# A minibinder against an OmpA family protein, side chain by side chain

Let's begin with a phenylalanine. It sat on a helix of our target, an OmpA family protein from a Rhodocyclaceae bacterium, with leucines beside it and charged residues around the edge.

The target sequence: MKFGTPIALLFASLLAACATSGPAPEAAPEPAPAPAASPAAETAPPAPAEPELSGELRTLLAESGAQLADGPDGSVRMTLAGSIAFASGSRSVSEPAQPILNRIADGLLEHPGWRVVVEGHTDSVGRELFNQELSLKRAQSVRDYLVARGLDAGKVDAEGRGEHAPIADNATAKGRAANRRIEIIITPAAD

The starting design, a helical minibinder of 65 residues: DERGYLRRLRRQVEEALRDPARVAREADDAGGDGAALRQLRESTDDRAIARRLLRYVERRRRELQ

In silico complex, binder last:
Amino acid sequence: MKFGTPIALLFASLLAACATSGPAPEAAPEPAPAPAASPAAETAPPAPAEPELSGELRTLLAESGAQLADGPDGSVRMTLAGSIAFASGSRSVSEPAQPILNRIADGLLEHPGWRVVVEGHTDSVGRELFNQELSLKRAQSVRDYLVARGLDAGKVDAEGRGEHAPIADNATAKGRAANRRIEIIITPAAD
Amino acid sequence: DERGYLRRLRRQVEEALRDPARVAREADDAGGDGAALRQLRESTDDRAIARRLLRYVERRRRELQ
């Protein structure tokens, strides 16, 4: 049975409903008042943008083969595992790392307005002074590679962090491998 | 933490300046970076490493003030 009985009663009450034939749906609009916070309409032209890397540069960096993460103040942090960045037992940039660094350098050359800090990192094994020195020398090798690709030497620095800034658990082999890394920190810069 | 690290680093640097031969004998050959550490020491005078690290420690301490 299609329940025609209730509908039959509604037929008789057409008297009140006729007035509502059109507008009922529009009553919902009141939920919208919040959109009036259209800030652009109530505010002056947008303030000058904070320094940031261009979207094109960020895309090129994300496609370089290094891990990319956002950092503070519009910076990006590029991470290369030490096993990729350096040949076993070496401070020199490895052949597998070269295409990655080439893509980073090419993107930076096409999109100026940055400053770079290369950070070297070790695990916690060994004496801190030698880990500090190794991390610096590795960072310098990467920095020198980038400068040789054409980056402005005055805009690319190298720092060694030794074992001071772990990102993983030094008690495990996997954590130590993750801590042995290069980070390339690219920050928007006003000249 | 970084201040504690810099204090420990400074102590090790001062030890290396006083007795570089002992520090060389105690050089760590463990870990995944062991070969790179040995290569570093073979290619660079340990006393020169220590002097450069002393300058690094002093610079970082000033930056943290």
């Amino acid at each position: 049975m299609k329940f025609g009985t209730p509908i039959a009663l509604l037929f008789a009450s057409l008297l009140a409903a006729c007035a509502t034939s059109g507008p009922a749906p529009e009553a919902a609009p009141e939920p919208a008042p919040a959109p009036a916070a259209s800030p652009a309409a109530e505010t002056a032209p947008p303030a000058p943008a904070e320094p940031e890397l261009s979207g094109e540069l960020r895309t090129l960096l994300a496609e370089s083969g290094a891990q990319l993460a956002d950092g503070p103040d519009g910076s990006v942090r590029m991470t290369l595992a030490g096993s990729i960045a350096f040949a076993s037992g070496s401070r020199s940039v490895s052949e597998p790392a070269q295409p990655i660094l080439n893509r980073i350098a090419d993107g930076l050359l096409e999109h100026p307005g940055w400053r770079v800090v290369v950070e070297g990192h070790t695990d916690s094994v060994g004496r801190e002074l030698f880990n500090q020195e190794l991390s610096l020398k590795r960072a310098q090798s990467v920095r020198d590679y980038l400068v040789a690709r054409g980056l402005d030497a005055g805009k690319v620095d190298a720092e060694g962090r030794g074992e001071h800034a772990p990102i993983a658990d030094n008690a495990t082999a996997k954590g130590r491998a993750a801590n042995r890394r290069i980070e390339i920190i690219i920050t928007p810069a006003a000249d | 933490d970084e201040r504690g690290y810099l204090r420990r680093l400074r102590r090790q640097v001062e030890e290396a300046l006083r007795d570089p031969a002992r520090v060389a004998r105690e050089a760590d050959d463990a870990g995944g970076d062991g070969a790179a550490l040995r290569q570093l020491r073979e290619s660079t005078d340990d006393r020169a490493i220590a002097r450069r690290l002393l300058r690094y420690v002093e610079r970082r301490r000033r930056e943290l003030q």

The structures and outcomes here were all predicted by a model, and none was tested at the bench.

That phenylalanine was the target's Phe130. Its helix ran from Glu128 to Arg138, flanked by loops carrying Arg91, Arg127, His164 and Arg180. Each variant was made from the best design so far, which I'll call the incumbent, and compared with it.

## Helix 4 and the central loop

We start on the binder's fourth helix, with serine in place of Tyr56. There was reason to expect much weaker binding. The tyrosine had rested against the target's Gln132 and hydrogen-bonded to the backbone of Gly160. With serine, the binder could not be placed reliably on the target. Serine keeps a hydroxyl, but presumably lacked the ring's reach and packing surface.

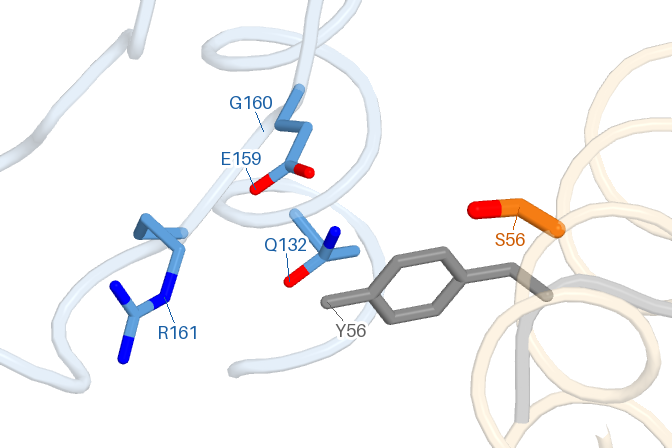
Serine (orange) in place of Tyr56 (gray), with the target's Gln132, Glu159, Gly160 and Arg161 in blue. These views use one predicted model apiece and draw its polar contacts as dashes; the text goes by what most predictions agree on, which may be fewer bonds.

The variant with glutamate in place of Gly32 was a keeper, predicted to bind better. This loop glycine had only grazed the target's Asp123 and Arg180, whereas glutamate lay against Arg180. An acidic side chain plausibly suited that positive neighbour. This became the incumbent.

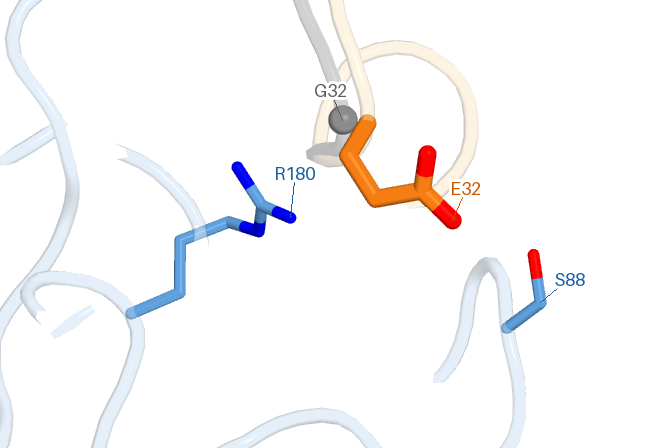
Glutamate in place of Gly32, with the target's Ser88 and Arg180.

With phenylalanine in place of Leu53, predicted binding came out far weaker than the incumbent's. From helix 4, the leucine had touched the target's Leu129, Gln132 and Glu133. The variant gave no trustworthy bound arrangement, so I can only infer that the ring was too bulky this close to the target helix.

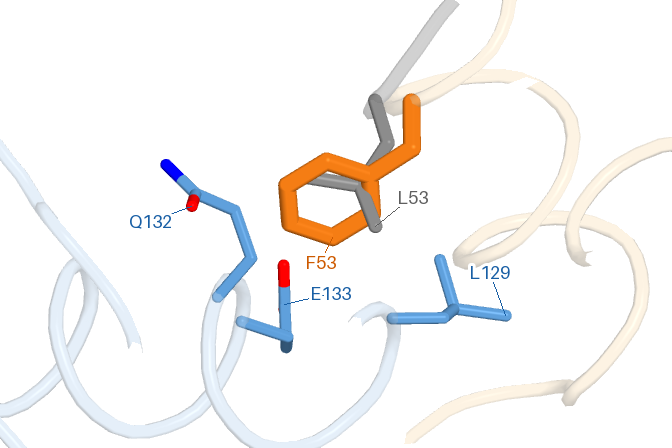
Phenylalanine in place of Leu53, with the target's Leu129, Gln132 and Glu133.

Next, on the same helix, came valine in place of Asp46, and there was reason to expect much stronger binding. Both side chains met the target's Phe130, but a carboxylate is costly to strip of water, and valine probably made a better partner for the ring. Elsewhere, the binder's Glu26 lost its salt bridge to the target's Arg127, and its Ile49 left Phe130. Val46 joined Glu32 in the incumbent.

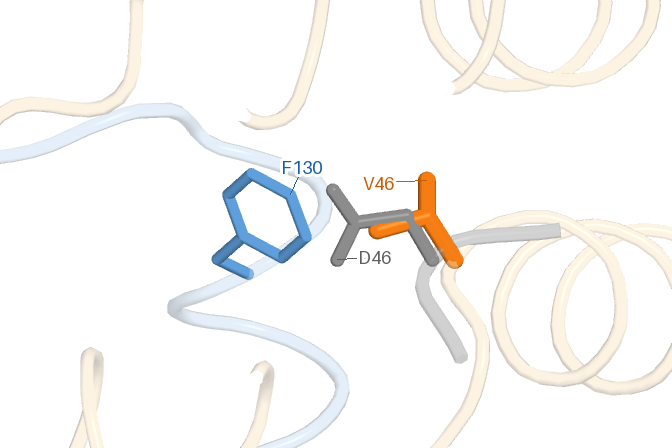
Valine in place of Asp46, with the target's Phe130.

## Helix 3 beside the phenylalanine

The variant with phenylalanine in place of Leu37 was one to drop, with far worse modelled binding. Leucine had spanned the target's Phe130 and Leu134, and the new ring kept only Phe130. The binder's Arg41 and Arg52 also lost packing, while its Arg60 came near the target's similarly charged Arg161. A rigid ring may have pushed the surfaces out of register.

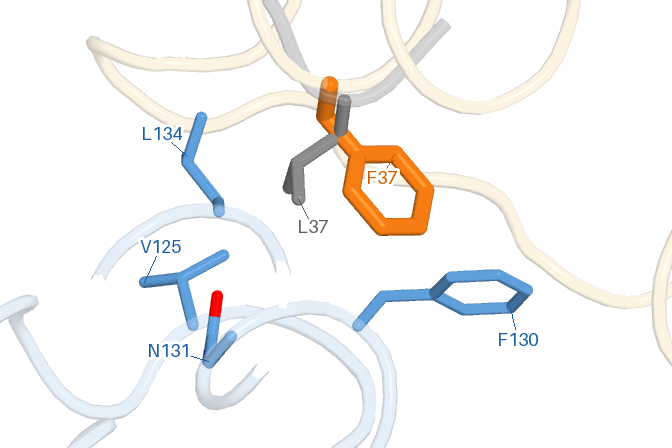
Phenylalanine in place of Leu37, with the target's Val125, Phe130, Asn131 and Leu134.

With arginine in place of Leu37, computed binding came out about equal to the incumbent's. Arginine also kept the target's Phe130 and gave up Leu134, but it hydrogen-bonded to Asn131 and the backbone of Val125. Flexibility and polar contacts perhaps made up the difference. Leucine stayed.

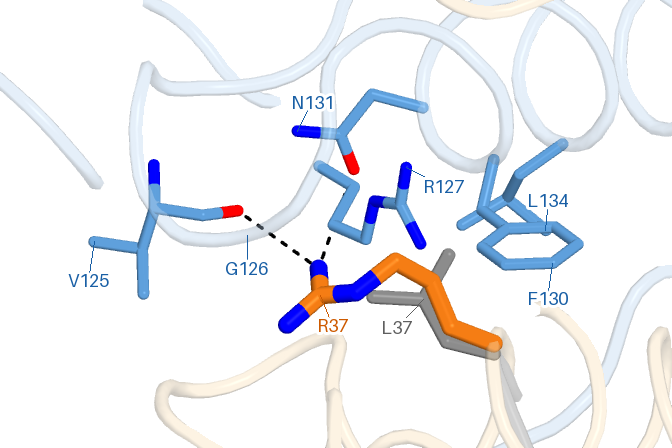
Arginine in place of Leu37, with target residues including Val125, Phe130, Asn131 and Leu134.

## Along helices 1 and 4

What about isoleucine in place of Val57, on helix 4? Binding was expected to be neither stronger nor weaker. Neither side chain held a lasting contact with the target, which may be why the extra carbon mattered little, although the binder's Arg52 did reach the target's Leu136. Valine was retained.

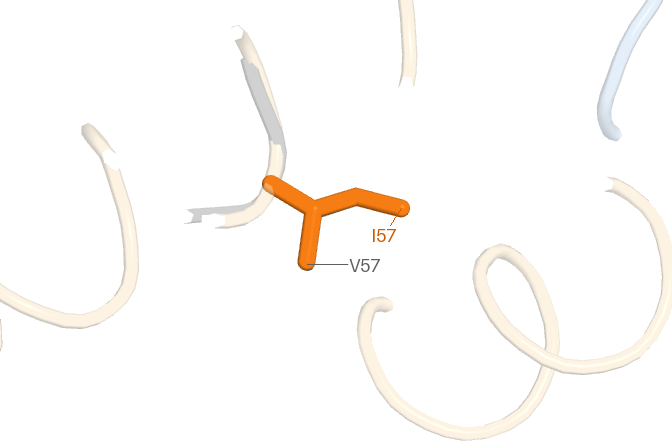
Isoleucine in place of Val57, with no target residue near enough to show.

The variant with glutamine in place of Tyr5, on helix 1, was set aside, predicted to bind worse. Tyrosine had lain against the target's Glu128 and His164 and hydrogen-bonded to Gln132. Glutamine held only His164, adding a bond to its backbone, and the binder's Glu2 and Arg8 lost packing too. The broad ring seemed to tie this patch together.

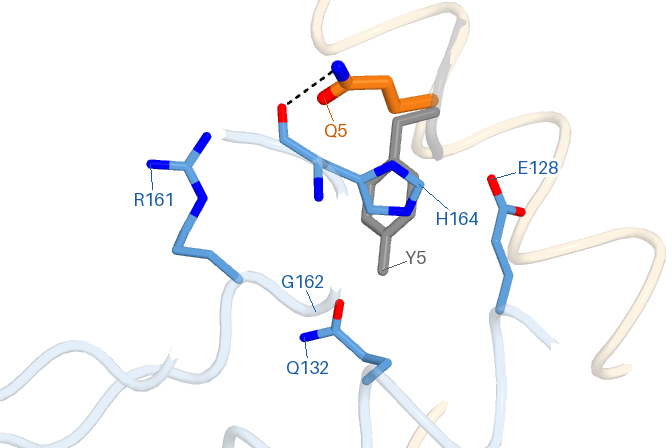
Glutamine in place of Tyr5, with target residues including Glu128, Gln132 and His164.

With tyrosine in place of Gln12, modelled binding came out far weaker. Glutamine had hydrogen-bonded to the target backbone at Glu128 and Leu129. Tyrosine still touched both residues and bonded to Glu128, but the backbone bonds vanished, and the binder's Tyr56 left the target's Gln132. An amide presents a donor and an acceptor side by side, a geometry that tyrosine probably could not mimic.

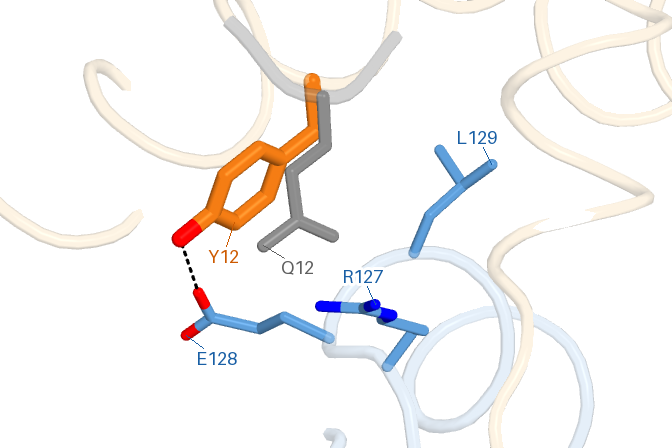
Tyrosine in place of Gln12, with the target's Arg127, Glu128 and Leu129.

For serine in place of Leu9, there was reason to expect a large loss of binding. Leucine had nestled against the target's Leu129 and Gln132. Serine instead hydrogen-bonded to Glu128 and His164, while the binder's Tyr5 lost its hold on Glu128 and Gln132. New contacts, here and on helix 4, apparently could not repay the missing hydrophobic packing.

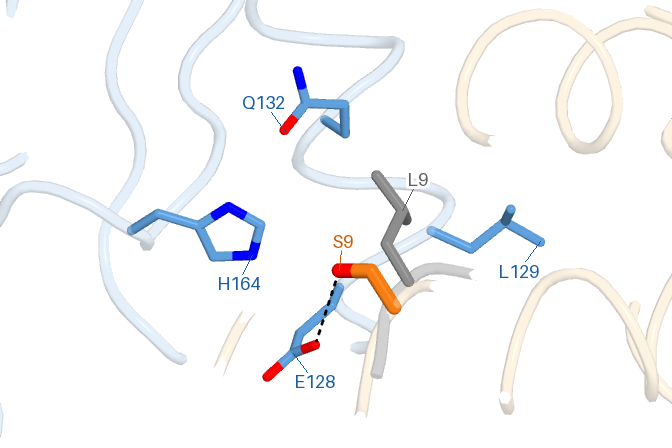
Serine in place of Leu9, with the target's Glu128, Leu129, Gln132 and His164.

Back on helix 4, the variant with alanine in place of Leu53 was one to keep, with better predicted binding. Leucine had pressed on the target's Leu129 and Gln132, and alanine merely brushed Leu129. But the binder's Ile49 now reached Leu129 and Phe130. Remember how phenylalanine fared here: both results suggested tight space, where a smaller residue let the helix settle. Ala53 entered the incumbent.

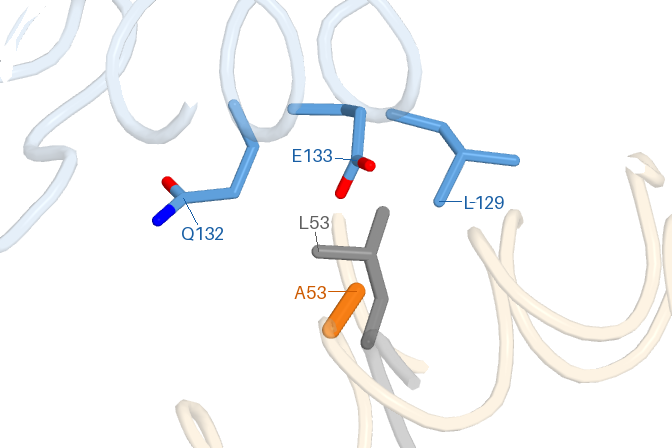
Alanine in place of Leu53, with the target's Leu129, Gln132 and Glu133.

## The hydrophobic patch and its rim

With tyrosine in place of Ala36, on helix 3, computed binding came out weaker than the incumbent's. Alanine had fitted against the target's Gly89, Ser90 and Leu134. Tyrosine added Arg91, but the binder's Leu40 lost Leu134, and its Ser43 lost a hydrogen bond to Arg91. The ring may have crowded its neighbours away from the target.

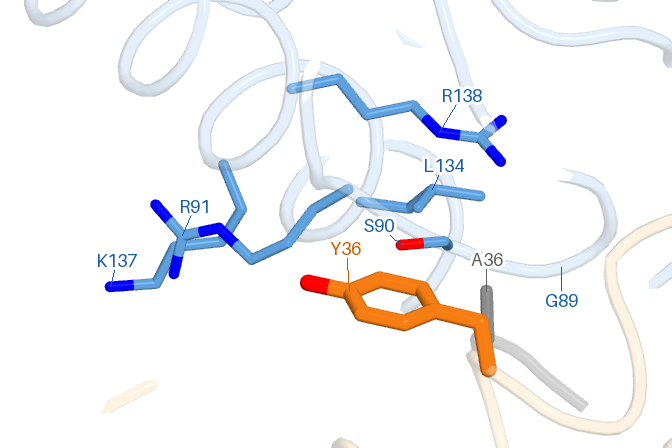
Tyrosine in place of Ala36, with target residues including Gly89, Ser90, Arg91 and Leu134.

Methionine in place of Ala50, on helix 4, gave reason to expect weaker binding. Alanine had skimmed the target's Leu129, while methionine found no stable partner. Among the shifts elsewhere, the binder's Val46 came off the target's Phe130, so the added bulk perhaps disturbed useful packing nearby.

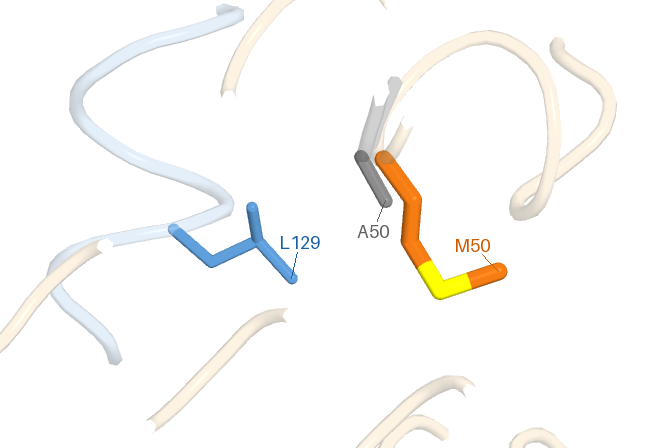
Methionine in place of Ala50, with the target's Leu129.

The variant with tryptophan in place of Val23, on helix 2, brought no predicted gain or loss. Valine had touched the target's Phe130, and tryptophan extended to Arg127 and Leu129 as well. However, the binder's Glu15 lost its salt bridge to Arg127, and its Ser43 let go of Arg91. These changes may have cancelled, and valine stayed.

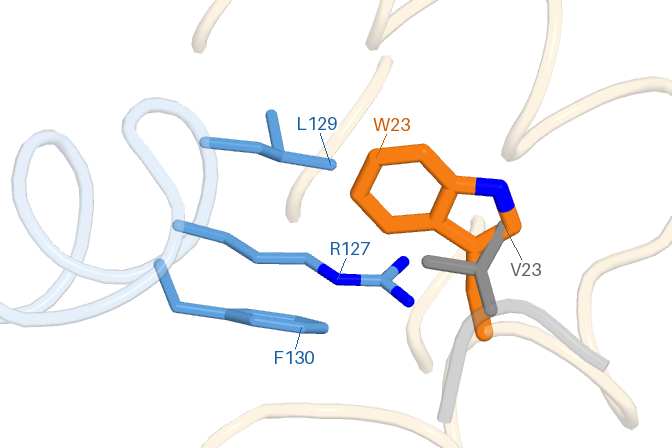
Tryptophan in place of Val23, with the target's Arg127, Leu129 and Phe130.

With aspartate in place of Glu32, in the loop, modelled binding came out about level. Aspartate kept the contact with the target's Arg180 and formed a salt bridge to it, while the binder's Ser43 lost its hydrogen bond. Either acid seemed to serve, and glutamate carried on.

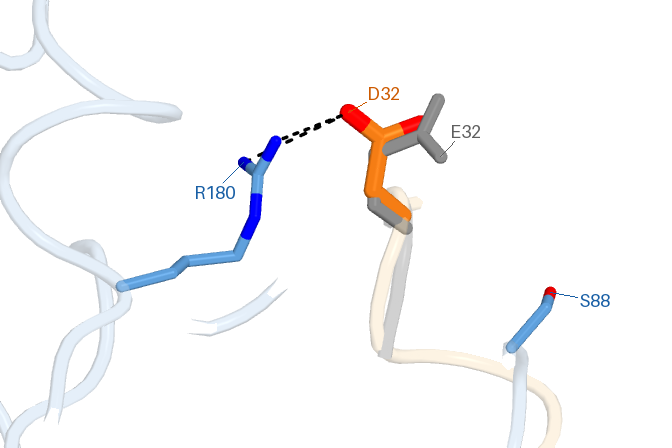
Aspartate in place of Glu32, with the target's Ser88 and Arg180.

Isoleucine in place of Leu40, on helix 3, was expected to leave binding much as it was. Both touched the target's Glu133, but isoleucine exchanged Leu134 for Arg91 and Lys137, and the binder's Ser43 again lost its bond. It looked like an even trade, and the mutation was not kept.

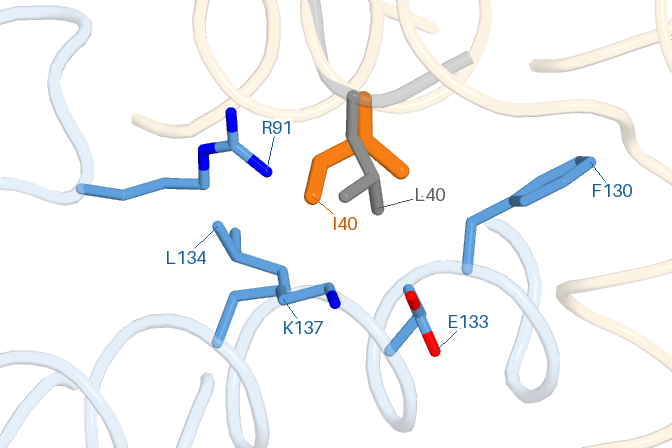
Isoleucine in place of Leu40, with target residues including Arg91, Glu133, Leu134 and Lys137.

The variant with asparagine in place of Leu37 was a draw in predicted binding. Close to leucine in shape, asparagine kept the target's Phe130 and Leu134 and added a hydrogen bond to Asn131. Taken with arginine and phenylalanine, this suggested that fit mattered more here than hydrophobicity. The incumbent stood.

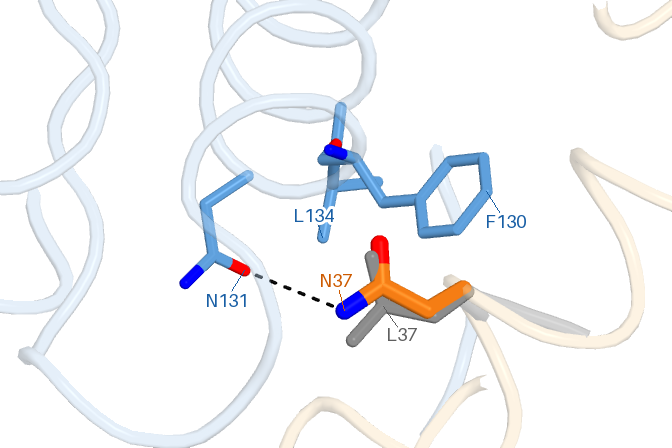
Asparagine in place of Leu37, with the target's Phe130, Asn131 and Leu134.

With serine in place of Ala50, computed binding came out about the same. Each made only glancing contact with the target's Leu129. Given the methionine result, small size appeared to be what counted, and alanine remained.

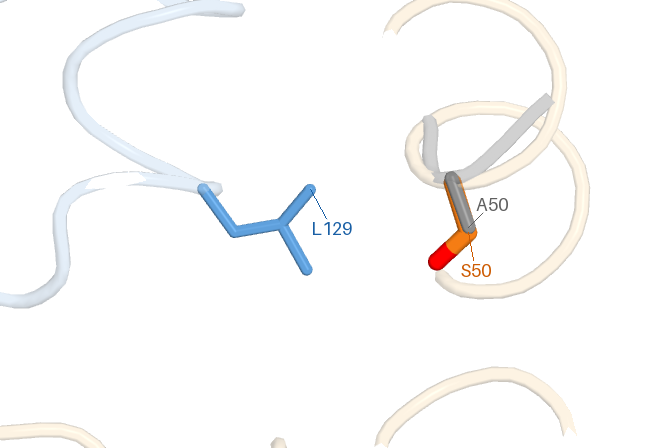
Serine in place of Ala50, with the target's Leu129.

## The whole interface

The best design carried glutamate in place of Gly32, valine in place of Asp46 and alanine in place of Leu53. It was predicted to bind far better than the start, with a confidently modelled interface.

Its sequence: DERGYLRRLRRQVEEALRDPARVAREADDAGEDGAALRQLRESTDVRAIARRALRYVERRRRELQ

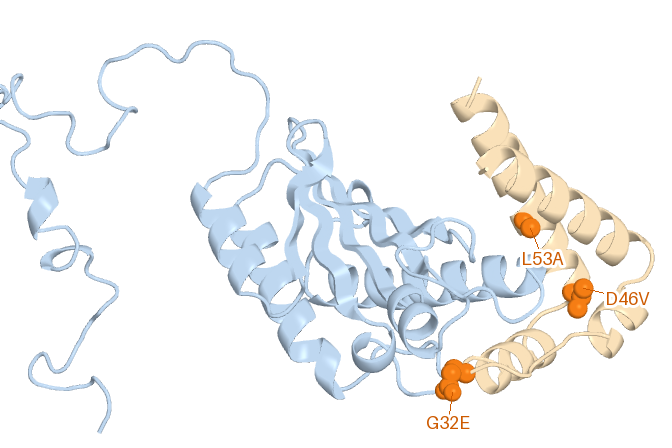
The final complex, with the target pale blue, the binder pale orange and the changed side chains Glu32, Val46 and Ala53 as orange spheres.

So what did this target want? On the binder's first helix, the predictions favored an aromatic residue at position 5 against the target's Glu128 and His164, a hydrophobic one at 9 against Leu129, and glutamine at 12 to bond with the target backbone. On helix 4, they favored a nonpolar residue at 46 against the target's Phe130, and tyrosine at 56 reaching across Gln132. In the loop, either acid at 32 suited the target's Arg180.

Binder positions 23, 40 and 57 tolerated the mutations tried, and 37 accepted leucine, arginine or asparagine, though not phenylalanine. Finally, the predictions favored small residues at 36, 50 and 53. The things to avoid were bulk at those positions, an acid at 46 against the target's phenylalanine, and cutting back the side chains at 5, 9 and 56.